The target is a calponin-homology (CH) domain of human plastin-3, an actin-bundling protein.

Target sequence: LSPEELLLRWANFHLENSGWQKINNFSADIKDSKAYFHLLNQIAPKGQKEGEPRIDINMSGFNETDDLKRAESMLQQADKLGCRQFVTPADVVSGNPKLNLAFVANLFNKYP

The site combines a helical surface with neighbouring loops, and the binder is an antibody Fv.

Starting design: VH: QITLKESGPTLVKPTQTLTLTCTVSGFSLTSSNVHWIRQPPGKALEWLGVIHYDGYKRYNAAFMSRLTITKDNSKNQVVLTMNNMDPVDTATYYCARVDKDEIYLDYWGQGTLVTVSS VL: DIQMTQSPSSLSASVGDRVTITCKASQDIWNFLAWYQQKPGKAPKLLIYDASTRHTGVPDRFSGSGYGTDFTFTISSLQPEDIATYFCQQVFGDSFTFGQGTKLEIK

Predicted structure:
């Protein structure tokens, strides 16, 4: 199972649970940041278990009409999870395959 | 041909601020990220931080309170500023490039030794 | 921080020998690992990225393998010009970290 296939299955598990549509890649399909908002909201700890912190994902940026501003808002939420690495807003909007794969791999390692 | 060259003082007194300049050639600072790395004598390399092609910056948490990286795209210069130097900061300092679509340090400068002592 | 443990710290080998150097990451870094060569008094040079991909112009005798936490760098047939220090670097964590290096000498 390739790294990308593993991460796609993991991401799509969360996206389906959130009611969002599946993605086929971490390039073209994530350029609008919307799948990422859903993914972050799904993986963020909810404070429901003993010792678990609560980290609230602010979804208000999801409706931002400018792609770069939406990516920046999404990355501010990733920062709450300690996962603002590898990608700038421009890298998300351009759909950079290697950098977005690294970004998602880090999310998985910190919040499997 | 891609080159990076570090320049600046080689001797700094404790508490002083270090300023190093990385001058690049053979590529544009708008198409590459530039990292700063150091190696204390006899120790492993330590990553200090990066300035991205679009100006986004990220610093090693251990240094971020006293570290600033800036750049001037038109002058092909990246500047490292490190406040409150201490003898433990004695090291060879390198700048290195990552192409904007990559994550690995493909070209390094030759390095400059900075000694911090009274 | 992700610690990279590199071994051995030094080694001597004969021309033509197969040389193997290892790095172990303290946590899973997938394939986000590079190998560098630094000859005395010279800038470091990227040899291998993505754990196993040779950088442009790097001879076939240099190779890398591994995934997750255990990584290997190999010189299939050592040449006199391969005298150098070799080190690995992970590029996955919050801060990049390096192995301490392996000094390679020809006996």

The helical part of the site includes P3, L6, L7, A90, D91 and residues from K98 to N109, while the loops supply R84, Q85, F86, T88 and N96. Target residues have no prefix, and binder residues carry H: for the heavy chain or L: for the light chain. Numbering is sequential along each chain and follows no antibody scheme. All structures and outcomes here are model predictions, not experimental findings.

## Design 1: H:K100S

Serine replaces H:K100, a CDR-H3 lysine that only grazes N96 and L99. The calculation disfavors the change, and the starting design stays. The variant cannot be placed on the target with confidence, and the lysine's faint contacts do not explain the loss.

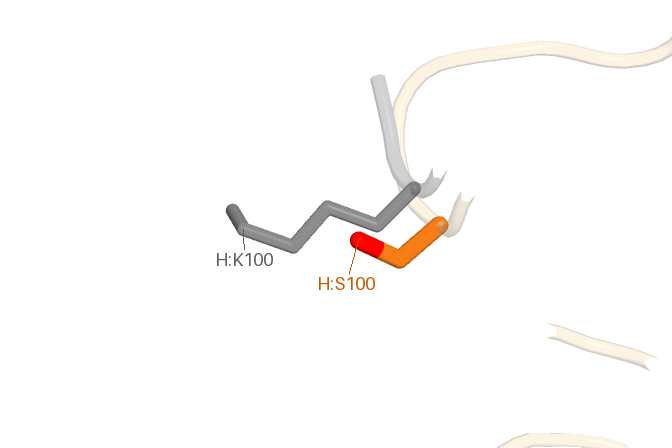
The H:K100S site, with no target residue near enough to draw; close-ups show the old side chain in gray, the new one in orange and target residues in blue. In every panel, a dashed line is a polar contact in that particular model; the description keeps to bonds found in a majority of the models.

## Design 2: L:W30F

L:W30 in CDR-L1 lies against P3, L6, L7, A105 and F108 and hydrogen-bonds to N109. With phenylalanine here, the Fv is a far poorer predicted binder, and the change is dropped. No reliable pose emerges. The smaller ring probably covers less of this hydrophobic patch, and it lacks the indole NH that can donate a hydrogen bond.

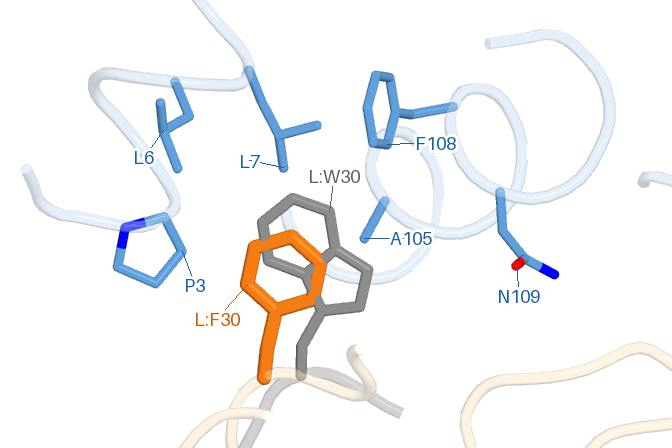
L:W30F beside P3, L6, L7, A105, F108 and N109.

## Design 3: L:F92L/L:F96W

Both changes fall in CDR-L3, where L:F92 touches F86, A105, N106 and N109, and L:F96 has no lasting target contact. The pair is strongly favored by the calculation and gives the best design so far.

L:L92 keeps the old contacts except N109, and L:W96 still makes no consistent contact. L:F32 gains L101 and A105, while the heavy chain loses some contacts with T88 and L99. A smaller residue at L:92 may let CDR-L1 settle closer to the helix, but neither change can be credited separately.

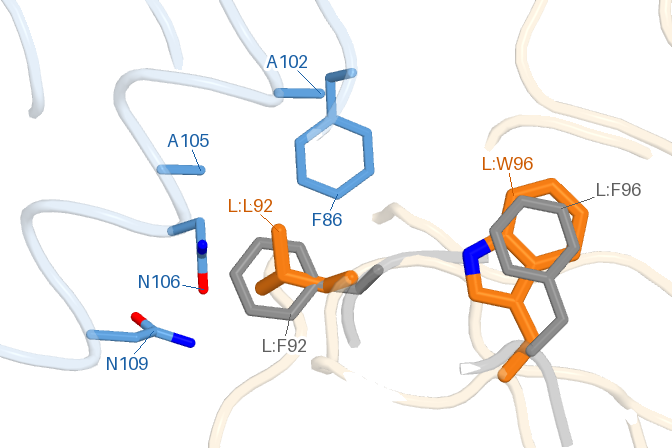
L:F92L/L:F96W with F86, A102, A105, N106 and N109.

## Design 4: L:W30D

Aspartate takes the place of L:W30, which still covers the patch around L6 and F108 and bonds to N109. The result is a much poorer predicted binder, so tryptophan stays. The model finds no dependable pose. A short, charged side chain is likely a bad match for this nonpolar surface.

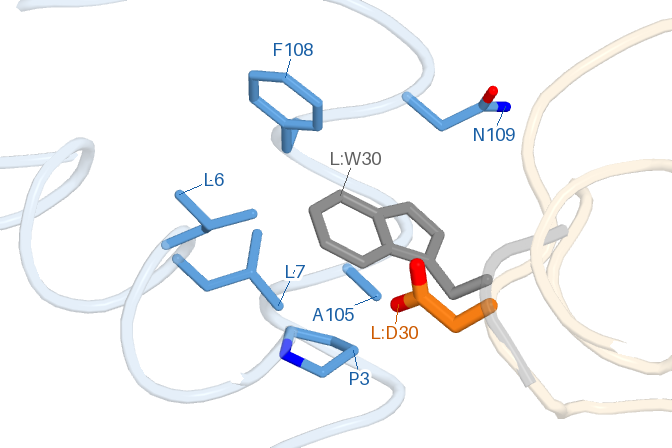
L:W30D against P3, L6, L7, A105, F108 and N109.

## Design 5: H:Y104Q

H:Y104 in CDR-H3, which just brushes K98, becomes glutamine. The calculation rates the two about equally, and tyrosine is retained. Glutamine is just as marginal to K98, suggesting that this position contributes little directly. Elsewhere, H:W47 and H:H52 gain F86 and H:Y53 gains A90, while some light-chain contacts lapse.

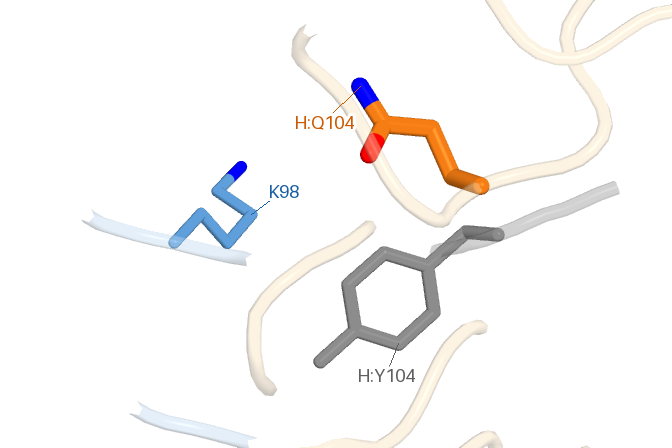
H:Y104Q next to K98.

## Design 6: H:R58G

This change removes the side chain of H:R58, which rests on Q85 from CDR-H2. The variant is a better predicted binder and is carried forward.

Glycine holds no regular target contact. H:W47 and H:H52 now meet F86 and H:Y53 reaches A90, though L:L92 leaves F86 and A105 and H:D101 loses its bond to N96. Removing the long arginine may let the heavy chain sit more comfortably. Design 5 gains the same contacts without benefit, however, so they are not a full explanation.

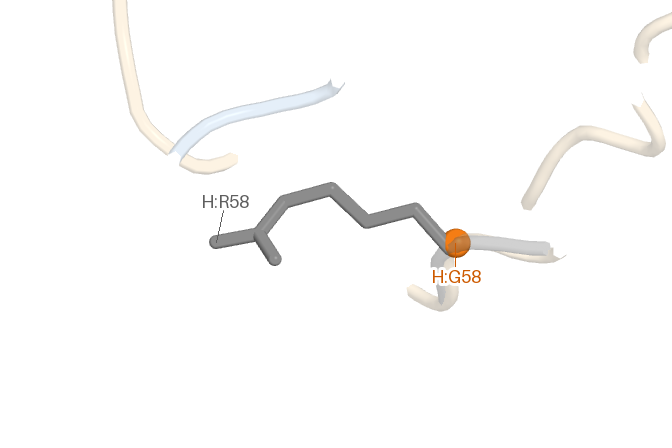
H:R58G, with the old binder laid onto the new pose and no target residue near enough to draw.

## Design 7: L:L92R

Arginine replaces L:L92, which now touches A102 and N106 and makes a backbone hydrogen bond to N106. This is heavily disfavored by the calculation, and leucine remains. The pose shifts: arginine lies against Q85 and F86, H:W47 loses F86, and H:H52 moves from F86 and T88 to A90 and S94. The space beside the helix probably cannot accommodate a long, charged side chain.

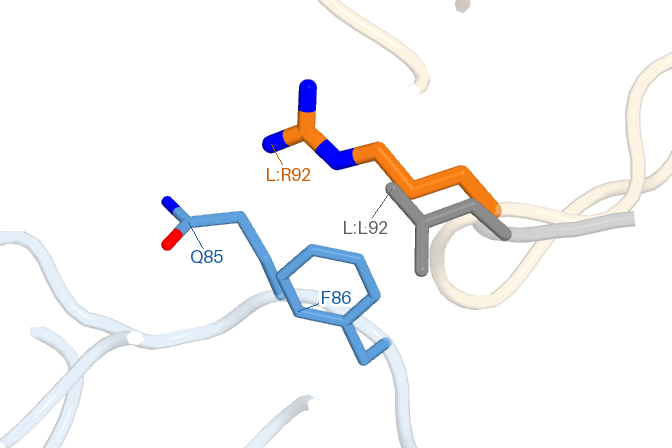
L:L92R near Q85 and F86, with the old binder superimposed on the new pose.

## Design 8: L:W30F/L:D94I

Phenylalanine again replaces L:W30 on its hydrophobic patch, and isoleucine replaces L:D94, a CDR-L3 residue that touches and hydrogen-bonds to Q85. Together they make a poorer predicted binder, and neither is kept.

L:F30 holds P3, L6, A105 and F108 but loses L7 and the bond to N109. L:I94 contacts G82, C83 and Q85, with a backbone bond to Q85. Design 2 points to the missing tryptophan as the likely cost, although this pair alone cannot separate the effects.

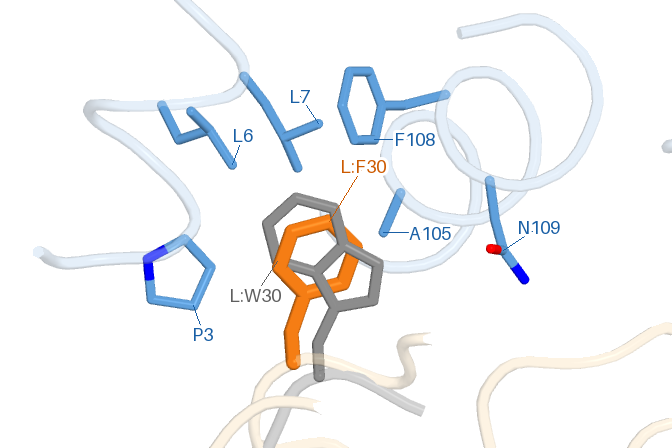
The L:W30F change with P3, L6, L7, A105, F108 and N109.

## Design 9: H:H52L

H:H52 in CDR-H2 sits against F86 and T88. Leucine in its place is favored by the calculation and joins the best design so far. It contacts only F86, while H:Y53 picks up T88 and H:D101 regains its bond to N96. Some other heavy-chain contacts with T88 and N96 disappear. A nonpolar side chain plausibly suits the F86 ring better than the polar histidine does.

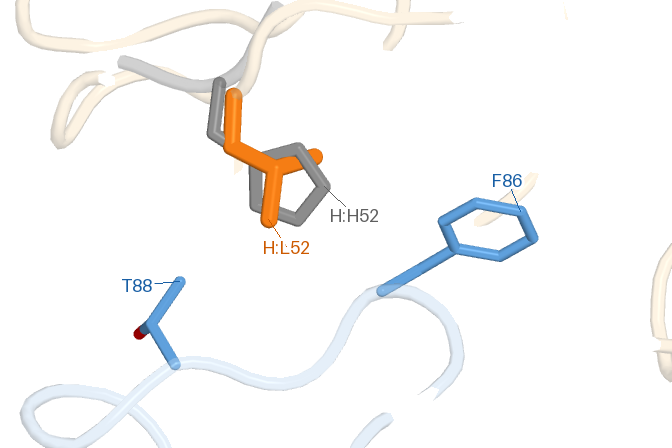
H:H52L beside F86 and T88, with the old binder overlaid on the new pose.

## Design 10: L:N31F

L:N31 in CDR-L1 has no stable contact with the target and is changed to phenylalanine. A better predicted binder results, and the change is kept. The new ring lies on P3 and L101, with other contacts unchanged. It seems to extend the hydrophobic surface that the neighbouring L:W30 already covers.

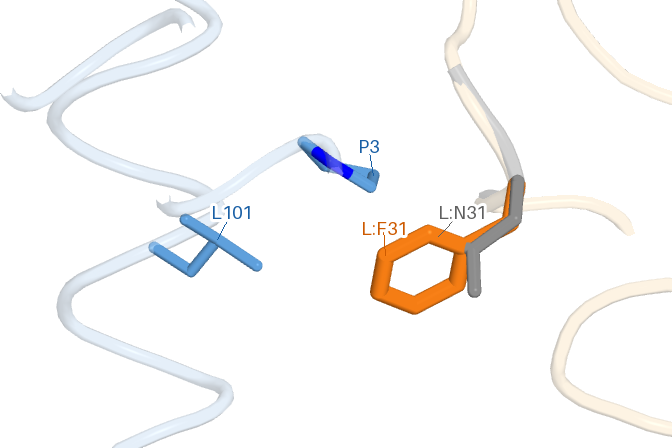
L:N31F with P3 and L101.

## Design 11: H:Y53H

Histidine replaces H:Y53, a CDR-H2 tyrosine that hydrogen-bonds to T88 and D91 and leans on T88 and A90. The calculation disfavors it, so tyrosine stays. Histidine still touches T88 but loses A90 and the hydrogen bonds. It is probably too short to reach the partners of the tyrosine hydroxyl.

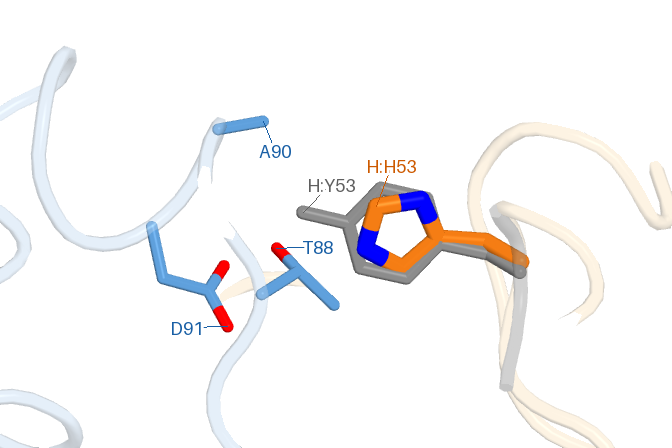
H:Y53H alongside T88, A90 and D91.

## Design 12: H:Y56E

H:Y56 in CDR-H2, which lies against R84, becomes glutamate. Predicted binding is about the same, and the change is not adopted. Glutamate forms no persistent contact or salt bridge, despite the positive charge of R84. The tyrosine's contact therefore appears to be worth little.

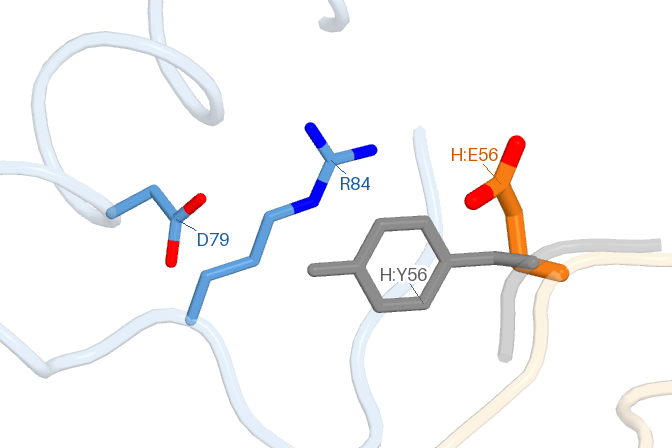
H:Y56E with D79 and R84.

## Design 13: L:G93L

Leucine adds a side chain at L:G93, a CDR-L3 position that only skims Q85, F86 and N106. This design is a poorer predicted binder and is set aside. Leucine does reach N106, and L:D94 gains a backbone bond to Q85, so the contacts do not explain the result. The loop may need glycine's small size or backbone freedom.

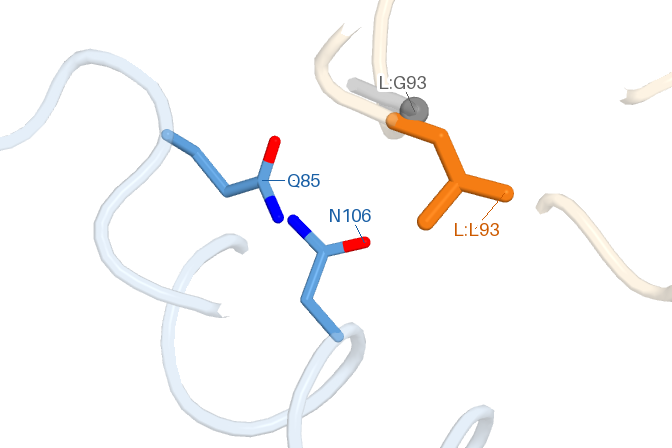
L:G93L near Q85 and N106.

## Design 14: H:I103L

H:I103 in CDR-H3 rests on K98 and is exchanged for its isomer, leucine. The calculation favors the exchange, which is carried forward. Leucine keeps K98 and also touches L99. Moving the branch point away from the backbone may let the side chain fit the helix more easily.

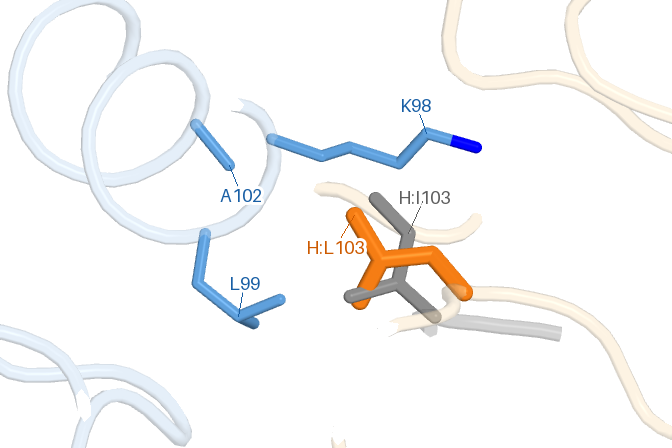
H:I103L beside K98, L99 and A102.

## Design 15: L:D94I

Isoleucine replaces L:D94, which touches and hydrogen-bonds to Q85, this time as the only change. The calculation has no clear preference, and aspartate stays. Isoleucine contacts C83 and Q85 and bonds to Q85 through the backbone. Elsewhere, H:H35 gains F86, but H:L103 loses K98 and H:D101 comes near the like-charged D91, so gains and losses may cancel. This tolerance supports L:W30F as the main cost in design 8.

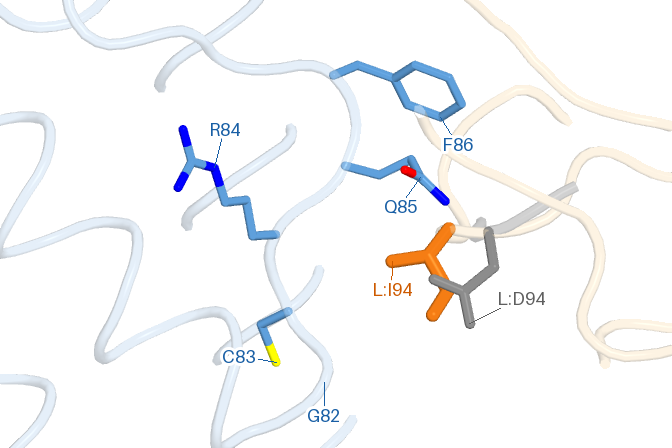
L:D94I with G82, C83, R84, Q85 and F86.

## Design 16: H:L103Q

H:L103, in contact with K98 and L99, becomes glutamine. The variant is a comparable predicted binder, and leucine is retained. Glutamine touches only K98, so the L99 contact is unlikely to explain design 14 by itself. Both leucine and glutamine lack isoleucine's branch next to the backbone, which suggests that shape matters more here than hydrophobicity.

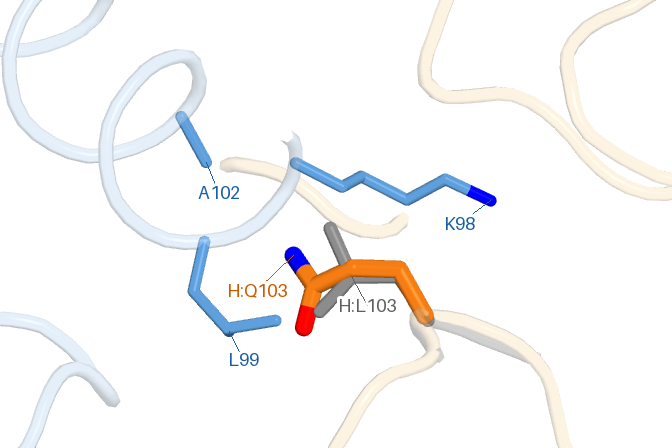
H:L103Q against K98, L99 and A102.

## The best design overall

Design 14 is the overall best and a far better predicted binder than the start, with a confidently modelled interface. It carries H:H52L/H:R58G/H:I103L/L:N31F/L:F92L/L:F96W.

Final sequence: VH: QITLKESGPTLVKPTQTLTLTCTVSGFSLTSSNVHWIRQPPGKALEWLGVILYDGYKGYNAAFMSRLTITKDNSKNQVVLTMNNMDPVDTATYYCARVDKDELYLDYWGQGTLVTVSS VL: DIQMTQSPSSLSASVGDRVTITCKASQDIWFFLAWYQQKPGKAPKLLIYDASTRHTGVPDRFSGSGYGTDFTFTISSLQPEDIATYFCQQVLGDSWTFGQGTKLEIK

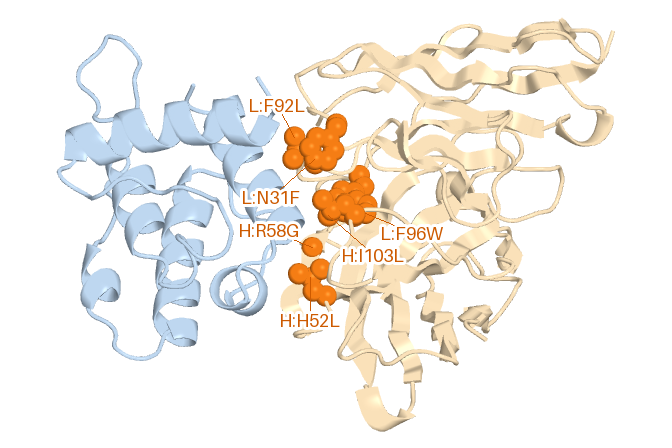
The final complex, with the target in pale blue, the binder in pale orange and the side chains that differ from the start as orange spheres.

## What this target wants from a binder

On the helical patch, the predictions favor large aromatic side chains in CDR-L1. Tryptophan at L:30 covers P3, L6, L7, A105 and F108 while bonding to N109, and phenylalanine at L:31 extends the cover to L101.

Around F86, they favor a nonpolar lining, formed in the final model by H:W47, H:V50, H:L52 and L:W96, with glycine preferred to arginine at H:58. A compact leucine at L:92 lies against A102 and N106, although its advantage over phenylalanine is seen only together with L:F96W.

Among the polar contacts, tyrosine at H:53 is preferred, probably for its reach to T88 and D91. K98 forms modelled salt bridges with H:E102 and L:D50, neither of which is varied here, and is also met by H:103, where leucine or glutamine serves well. H:56, H:104 and L:94 each tolerate the replacement tried.

The predictions argue against a smaller or charged residue at L:30, arginine at L:92, leucine in place of glycine at L:93, histidine at H:53 and serine at H:100.